# Fitting an antibody to a Tenacibaculum lipoprotein

This site on a probable Tenacibaculum lipoprotein posed a mixed chemical problem. Its strands carried acidic and basic side chains among exposed phenylalanines, beside small, polar loops. A binder had to cover the hydrophobic patches without stranding charges or hydrogen-bonding groups.

Target sequence, possibly a single domain: MRKMNRNIIYTLFVSVALFLMSCQETGDTSVVTTPTNLNANLSECLWAPFSQGANFTLSIDFSNNNVIVYNSNNETVDEGSWAFTDGKFVLTNLSGVLANYNGAWEIIEDRNVFFELQKEGVKINFEQDCNLN

Starting antibody Fv: VH: EVQLQESGPSLVKPSQTLSLTCSVTGDSVTRGYWSWIRKFPGNKLEYMGYIDYSGDTFYHPSLKSRISITRDTSKNQHYLQLSSVTTEDTATYYCANLSDDYWGEGTLVTVSA VL: DIVLTQSPATLSVTPGDSVSLSCRASQSVYRGLHWYQQKSHESPRLLIKYARIQNSGIPSRFSGSGSGTDFTLSINSVETEDFGMYFCQQDLDESQTFGGGTKLEIK

Here is the predicted structure of the unmutated complex.
Amino acid sequence: MRKMNRNIIYTLFVSVALFLMSCQETGDTSVVTTPTNLNANLSECLWAPFSQGANFTLSIDFSNNNVIVYNSNNETVDEGSWAFTDGKFVLTNLSGVLANYNGAWEIIEDRNVFFELQKEGVKINFEQDCNLN
Amino acid sequence: EVQLQESGPSLVKPSQTLSLTCSVTGDSVTRGYWSWIRKFPGNKLEYMGYIDYSGDTFYHPSLKSRISITRDTSKNQHYLQLSSVTTEDTATYYCANLSDDYWGEGTLVTVSA
Amino acid sequence: DIVLTQSPATLSVTPGDSVSLSCRASQSVYRGLHWYQQKSHESPRLLIKYARIQNSGIPSRFSGSGSGTDFTLSINSVETEDFGMYFCQQDLDESQTFGGGTKLEIK
Repeated sequence: MRKMNRNIIYTLFVSVALFLMSCQETGDTSVVTTPTNLNANLSECLWAPFSQGANFTLSIDFSNNNVIVYNSNNETVDEGSWAFTDGKFVLTNLSGVLANYNGAWEIIEDRNVFFELQKEGVKINFEQDCNLN
Repeated sequence: EVQLQESGPSLVKPSQTLSLTCSVTGDSVTRGYWSWIRKFPGNKLEYMGYIDYSGDTFYHPSLKSRISITRDTSKNQHYLQLSSVTTEDTATYYCANLSDDYWGEGTLVTVSA
Repeated sequence: DIVLTQSPATLSVTPGDSVSLSCRASQSVYRGLHWYQQKSHESPRLLIKYARIQNSGIPSRFSGSGSGTDFTLSINSVETEDFGMYFCQQDLDESQTFGGGTKLEIK
């Protein structure tokens, strides 16, 4: 990711993290805490992302497994896809303002209108915003 | 359960280097951001800086010439060093991971002749 | 640095009162404003993140509002365990400034 100045659209501190794989063998009773889906209804409304050290002025349409990212002028500034894979929320094909967010994210909070993802201790949050439809 | 515990001297003389250790259990210092914050007499909080998952640091500009934050991943600890202290550095020092809301108990360090 | 100005400096109330604490930023921090509570002899704890999102386990009587430069922490029906210091904190940039605090004390 390129770090940008504090402009209208925001810089996000994200570094590419090594994936630490916890080996879960047959017979291991360790609980996998990552849900296979969200309680949040991603097809409803737009979603505003935000993170520690950065605040986006963006809106995201997650409908139909899309990640369509709009700036405050309703211009598309990124496009990609999401899916659940192996209990994680996976973002792919982002090449614009969220290009550094591709990858497999653990779901650590999941409320109807808010969810939080984590990868290597770095968090991103999404809040539903039905006023942007 | 994640726990953070500060340790180090409670009394430091002016011009010396203050050295504190944060011991982390229940999470790894190689993940996320690990910070030092201090609280002065009068309840003013000052963010001092962090060390992140890759070992990169940020230091508040007002402290940049005097501060060093390092880590030992094998001990799961991170450290604060603040050089050339004066009585104005008297404060309660906290280690923290702000994004996960993990805080140590804080340790009072008095700088006095 | 982004300066966070909290007011009032001290707020004296009776348990059961509802109160509002103010935090004003010297420049827009958008939603990157967080509220912490610190009771005597305790470490700070996060109450509200990103201006209005209640942290897990925080009682519903705590709520936050605002964006940009003007932010409010509201406490509906103050309880005796709520007395202590309240700080706002911004993390828009890496300097991560704290406000000067509001002391909530029993009348």

Every structure and outcome here was computed, and no binding was measured. Numbering runs sequentially along each chain rather than following an antibody scheme. Antibody residues carry VH or VL, and all others belong to the target. Each variant was built on the running best, initially the starting Fv.

## CDR-L3 and the surrounding loops

VL D93Q neutralized a CDR-L3 residue with no steady target contact. Its predicted interface was likely equal to that of the running best, which stayed in place. Glutamine found no partner either. The pose shifted, losing hydrogen bonds from VL Y50 to the S51 backbone and from VL S56 to E109, apparently at little cost.

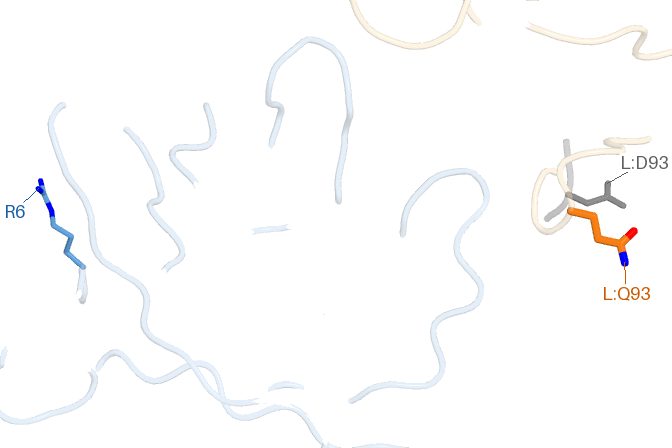
VL D93Q is shown near target R6, with the old side chain gray, the new one orange and target residues blue. The close-ups each come from a single predicted structure, whose polar contacts are dashed; a bond that most other predictions lack is treated as absent in the text.

VH G32L, VL Y30N and VL R52S came together. The glycine had made a backbone hydrogen bond with E120, the tyrosine had rested against N55 and T57, and the arginine had paired with E127. The variant was expected to bind far less tightly and was dropped. No reliable pose emerged. Crowding, lost packing or the missing charge could each have contributed.

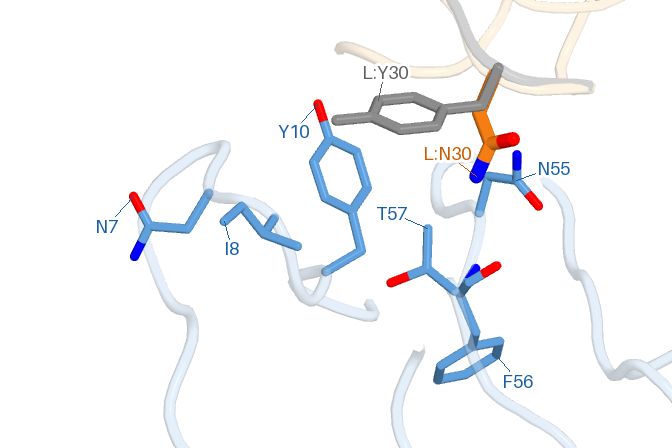
VL Y30N is overlaid on the earlier pose, with target N55, F56 and T57.

The next variant combined VL G32N, VL Y50K and VL L92I. The glycine had no steady partner, and the leucine lay against N55. The tyrosine covered F50 and S51 and hydrogen-bonded to the backbone of S51 and Q52. The prediction was much poorer binding, so none was kept. The antibody could not be placed with confidence, and this variant alone could not show which mutation was responsible.

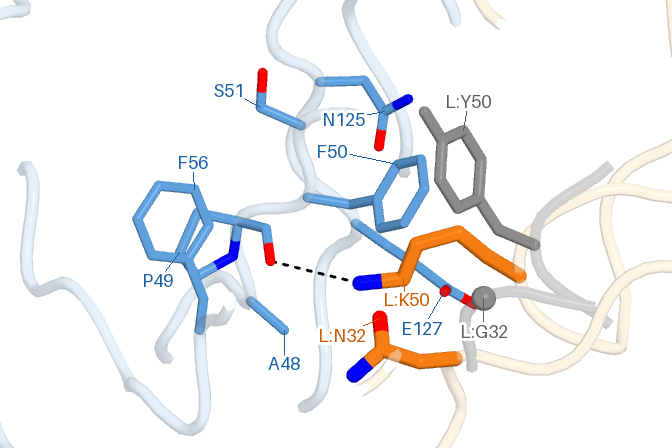
VL Y50K and VL G32N are shown with target F50, S51, N125 and E127.

VL E94P replaced a CDR-L3 glutamate that only grazed K3. Per the model, it probably enhanced recognition, and it became the running best. The pose shifted, but proline made no steady contact, so the contacts did not explain the gain. Its ring restricts backbone rotation and may have steadied the loop.

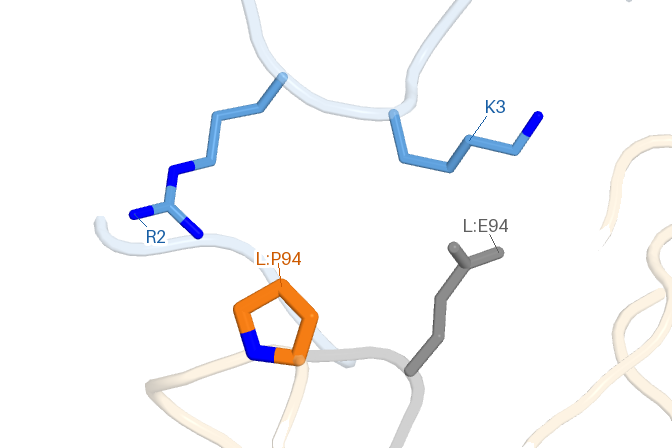
VL E94P is shown with target R2 and K3.

## The salt bridges and the F50 patch

VH R31K, VH D56R and VL R31K altered charged residues. VH R31 had lain against E120 and G121, forming a salt bridge with E120. VL R31 had contacted F50 and paired with E127, while VH D56 had no steady partner. The modelled interface was likely worse, and the variant was discarded. In a different pose, VL K31 kept both contacts and hydrogen-bonded to the A48 backbone, but neither VH residue engaged. Lysine may have been a poor substitute for arginine's broad guanidinium group at E120, though that change was not isolated.

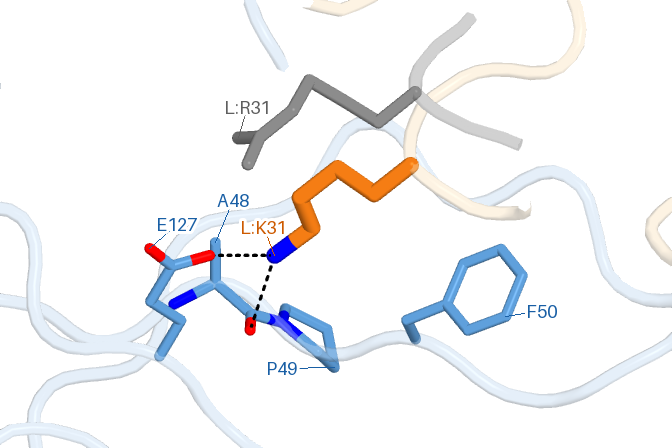
VL R31K is shown with target A48, P49, F50 and E127.

VL Y50K was then tried alone, replacing the CDR-L2 ring that covered F50 and S51 and bonded to the backbone of S51 and Q52. It was predicted to bind far less tightly and was not kept. Again there was no dependable pose, so this mutation could by itself have accounted for the earlier result. A flexible, charged chain presumably could not replace a flat aromatic face against F50.

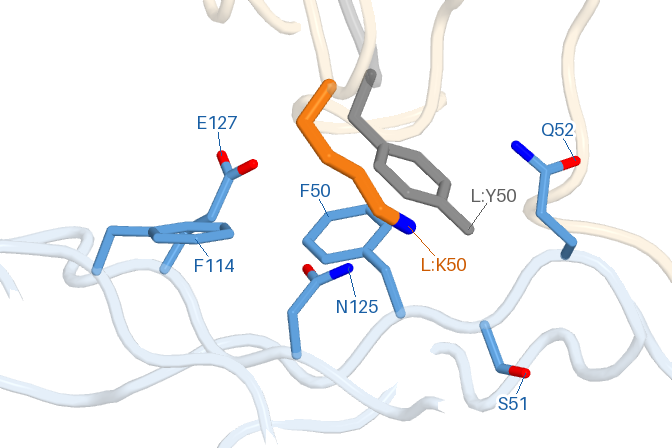
VL Y50K is shown with target F50, S51, Q52 and N125.

VH Y50A, VH S99R and VH D100S followed. The tyrosine had no steady contact. In CDR-H3, the serine hydrogen-bonded to Q52 and, through its backbone, to K123, which also paired with the aspartate. The computed result was poorer binding, leaving the running best unchanged. In a different pose, VH R99 reached F50 and formed a salt bridge with E127, while VH A50 and VH S100 made no steady contact. The new pairing apparently did not compensate for losing the hold on K123.

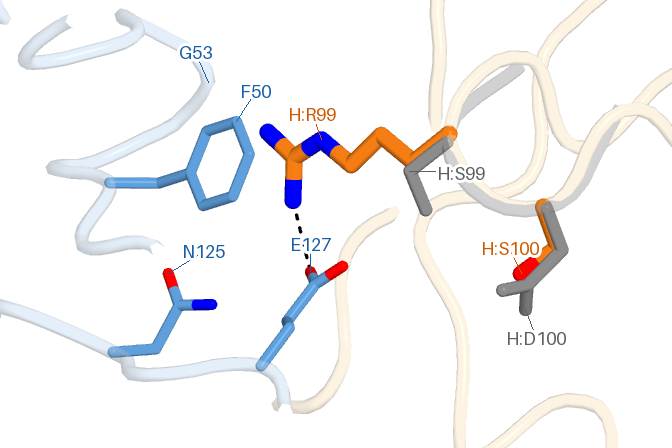
VH S99R and VH D100S are shown with target F50 and E127, with the old binder overlaid on the new pose.

## The target loop from Q52 to N55

VL D91V, VL L92N and VL D93N rewrote a stretch of CDR-L3. In the running best, VL D91 only brushed Q52 and G53, VL L92 lay against N55, and VL D93 had no steady partner. According to the model, the set probably enhanced recognition, and it became the running best.

The pose shifted. VL V91 packed against Q52 and formed backbone hydrogen bonds with G53 and A54. VL N92 lay against N55, bonding through both backbone and side chain, while VL N93 skimmed G53 and A54. Elsewhere, VH Y33 met V122, VL H34 bonded to Q52, and VL Y50 bonded to N125. Shedding the acidic groups may have let the loops pair closely, but no single mutation could be credited.

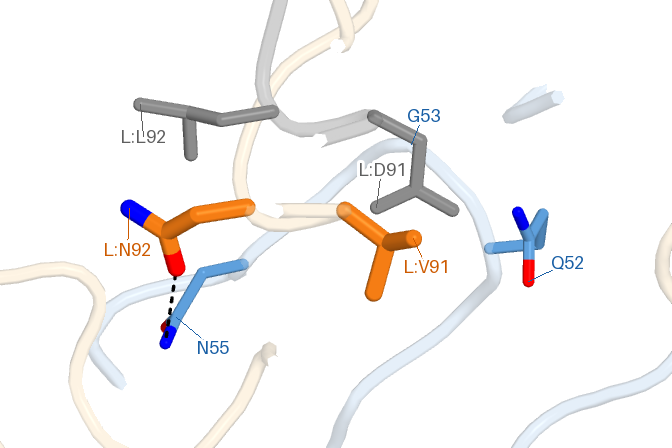
VL D91V and VL L92N are shown with target Q52, G53 and N55.

VH R31H, VL H34Y and VL V91T changed the arginine at E120 and G121, the histidine bonded to Q52, and the valine against Q52, G53 and A54. The predicted interface was likely worse, and the variant was set aside. VH H31 touched E120 without a salt bridge, VL Y34 touched Q52 without a hydrogen bond, and VL T91 lost the A54 bond. VH S99 gained a backbone bond to Q52, but VL R31 left F50, and VL Y50 lost its S51 and Q52 contacts. Together, these polar losses plausibly loosened the fit.

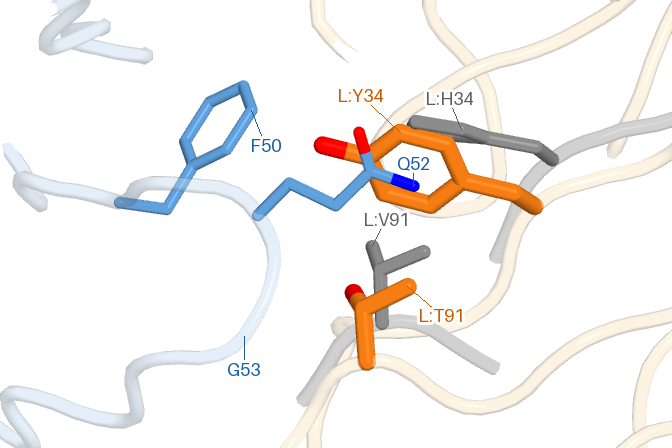
VL V91T and VL H34Y are shown with target F50, Q52 and G53.

## The VH edge at E120 to V122

VH Y53F removed the hydroxyl from a CDR-H2 ring resting on V122. The variant was expected to bind about as well as the running best, which it did not replace. Phenylalanine kept V122 and also touched S15, while VH R31 lost G121. The hydroxyl seemed dispensable, as would suit a hydrophobic contact.

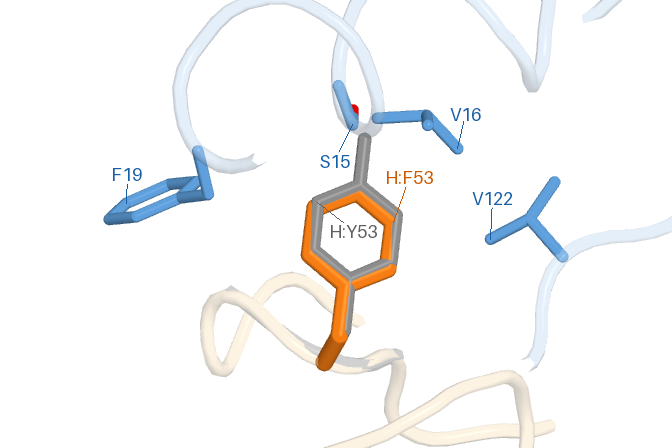
VH Y53F is shown with target S15 and V122, with the old binder overlaid on the new pose.

VH R31L, VH S54W and VL I53D replaced the arginine paired with E120, a serine with no steady contact, and an isoleucine against F114. The forecast was much poorer binding, and all were dropped. No credible pose was found. Leucine cannot form a salt bridge and aspartate is a poor partner for phenylalanine, but neither their effects nor that of tryptophan's bulk could be separated.

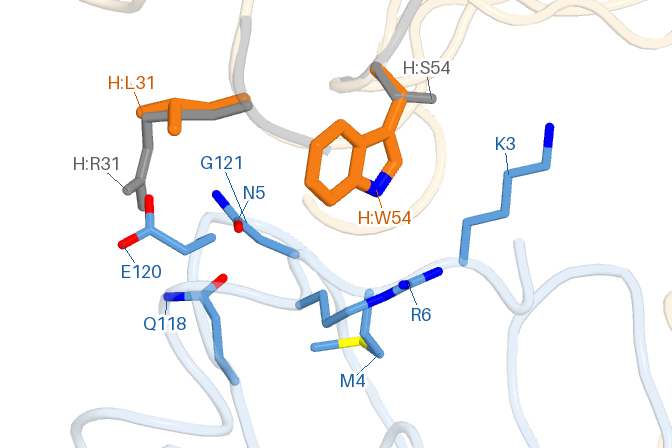
VH R31L and VH S54W are overlaid on the earlier pose, with target Q118, E120 and G121.

VH R31S came with VL N55Q and VL N93D. The arginine had engaged E120 and G121, VL N55 had no steady partner, and VL N93 lightly touched G53 and A54. In the model, these probably impaired recognition, so they were not retained. The pose shifted, and VH S31 bonded only to the G121 backbone. VL Q55 stayed unengaged and VL D93 grazed G53. The missing E120 salt bridge was again a plausible cause.

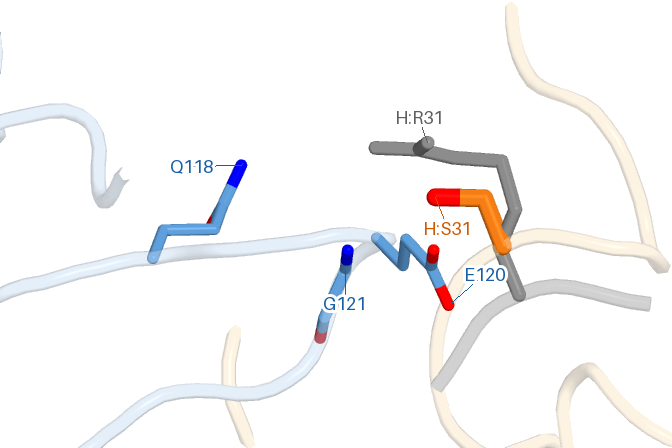
VH R31S is shown with target Q118, E120 and G121.

## CDR-L2 and the target strands

VL Y50S, VL Q54E and VL V91Y were combined. The tyrosine had covered F50, S51 and N125, bonding to N125 and the Q52 backbone. The glutamine's backbone had bonded to R111, and the valine had held Q52 through A54. The computed interface was likely far worse, and the running best stood.

In a shifted pose, VL S50 bonded only to E127. VL E54 kept its backbone bond and added a salt bridge with R111, while VL Y91 touched F50 and Q52 without backbone pairing. VL Y30 moved from N55 to F50, VL N93 replaced VL N92 against N55, and the VL H34 bond to Q52 disappeared. The added salt bridge apparently could not offset this disruption.

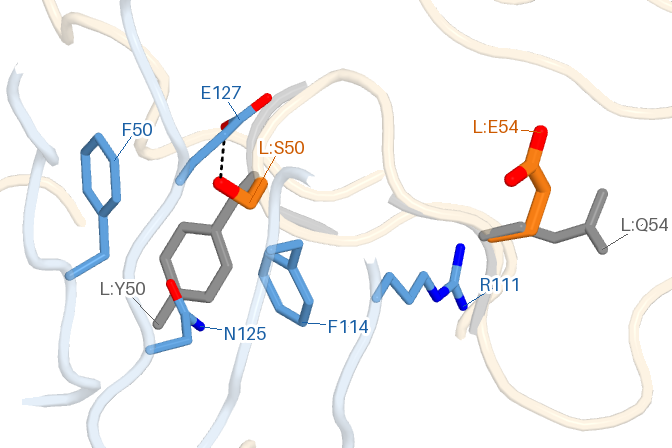
VL Y50S and VL Q54E are shown with target F50, R111 and E127, with the old binder overlaid on the new pose.

VL Y50L, VL Q54L and VL N93Q changed that same tyrosine, the glutamine at R111, and the asparagine skimming G53 and A54. The variant was predicted to bind far less tightly and was discarded. VL L50 retained only F50, VL L54 kept the backbone bond to R111, and VL Q93 brushed N55. As the pose shifted, VH Y33 gained Q52 and G53, but VL Y30 lost N55, VL R31 lost F50 and VL H34 lost its Q52 bond. Hydrophobicity alone seemed insufficient at VL position 50.

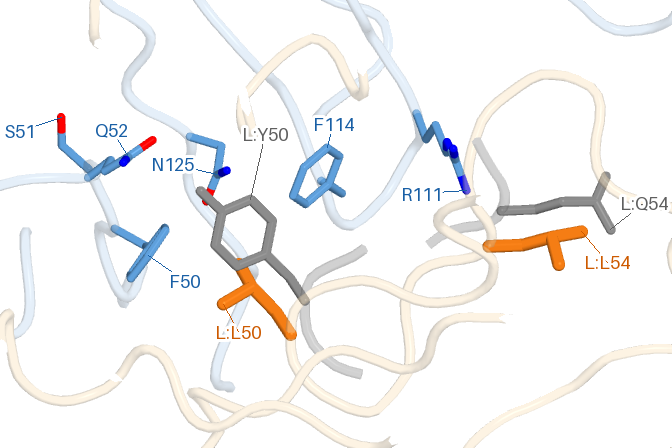
VL Y50L and VL Q54L are shown with target F50, S51, R111 and N125.

VH Y53Q, VL I53D and VL Q96N altered the ring on V122, the isoleucine on F114, and a glutamine that bonded to Q52 and lay against G53. Predicted binding was much poorer, and none was kept. There was no trustworthy pose, as in the other variant containing VL I53D. Placing polar groups against hydrophobic patches was a likely cause, though the shorter VL N96 could also have mattered.

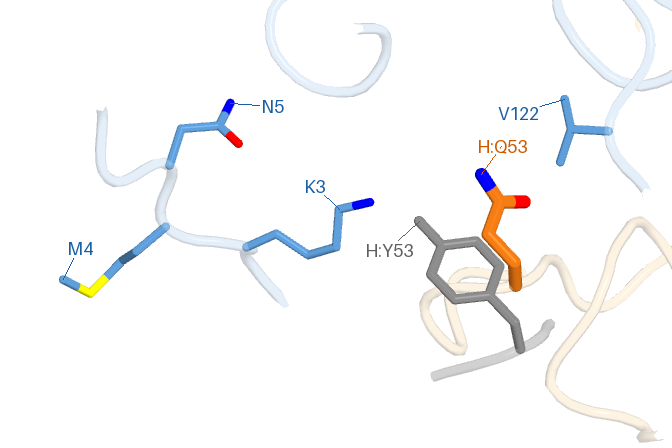
VH Y53Q is shown with target K3, M4, N5 and V122.

## What the site favors

The overall best carried VL D91V, VL L92N, VL D93N and VL E94P. Its predicted binding was far better than the start's, with moderate confidence in the modelled interface.

Final Fv: VH: EVQLQESGPSLVKPSQTLSLTCSVTGDSVTRGYWSWIRKFPGNKLEYMGYIDYSGDTFYHPSLKSRISITRDTSKNQHYLQLSSVTTEDTATYYCANLSDDYWGEGTLVTVSA VL: DIVLTQSPATLSVTPGDSVSLSCRASQSVYRGLHWYQQKSHESPRLLIKYARIQNSGIPSRFSGSGSGTDFTLSINSVETEDFGMYFCQQVNNPSQTFGGGTKLEIK

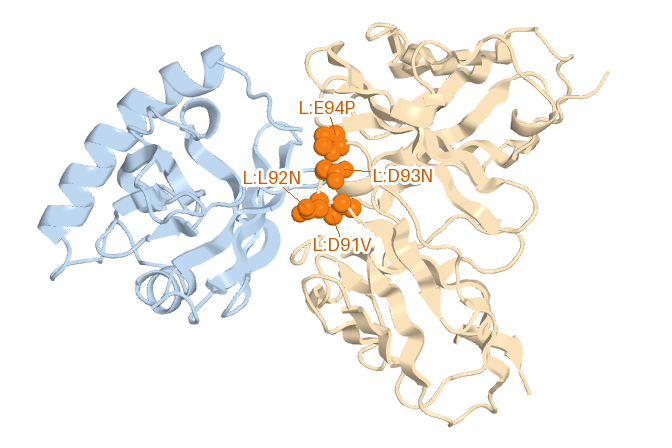
The final complex shows the target in pale blue, the antibody in pale orange and the mutated side chains as orange spheres.

The predictions favored tyrosine at VL 50, combining a ring against F50 with hydrogen bonds to Q52 and N125. They favored a less acidic CDR-L3, with VL V91 and VL N92 pairing with the backbone from G53 to N55, proline at VL 94, and VL H34 and VL Q96 bonding to Q52. Hydrophobic patches were best served by VL I53 on F114 and either tyrosine or phenylalanine at VH 53 on V122.

The favored design also matched charges: VH R31 with E120, VH D100 with K123, VL R31 and VL R52 with E127, and VL K49 with E109 and E116. Most of these preferences rested on combined mutations, and VL K49 was never varied. The predictions argued most clearly against replacing VL Y50, and more tentatively against removing VH R31, putting an acid beside F114, or trading established contacts for a new salt bridge.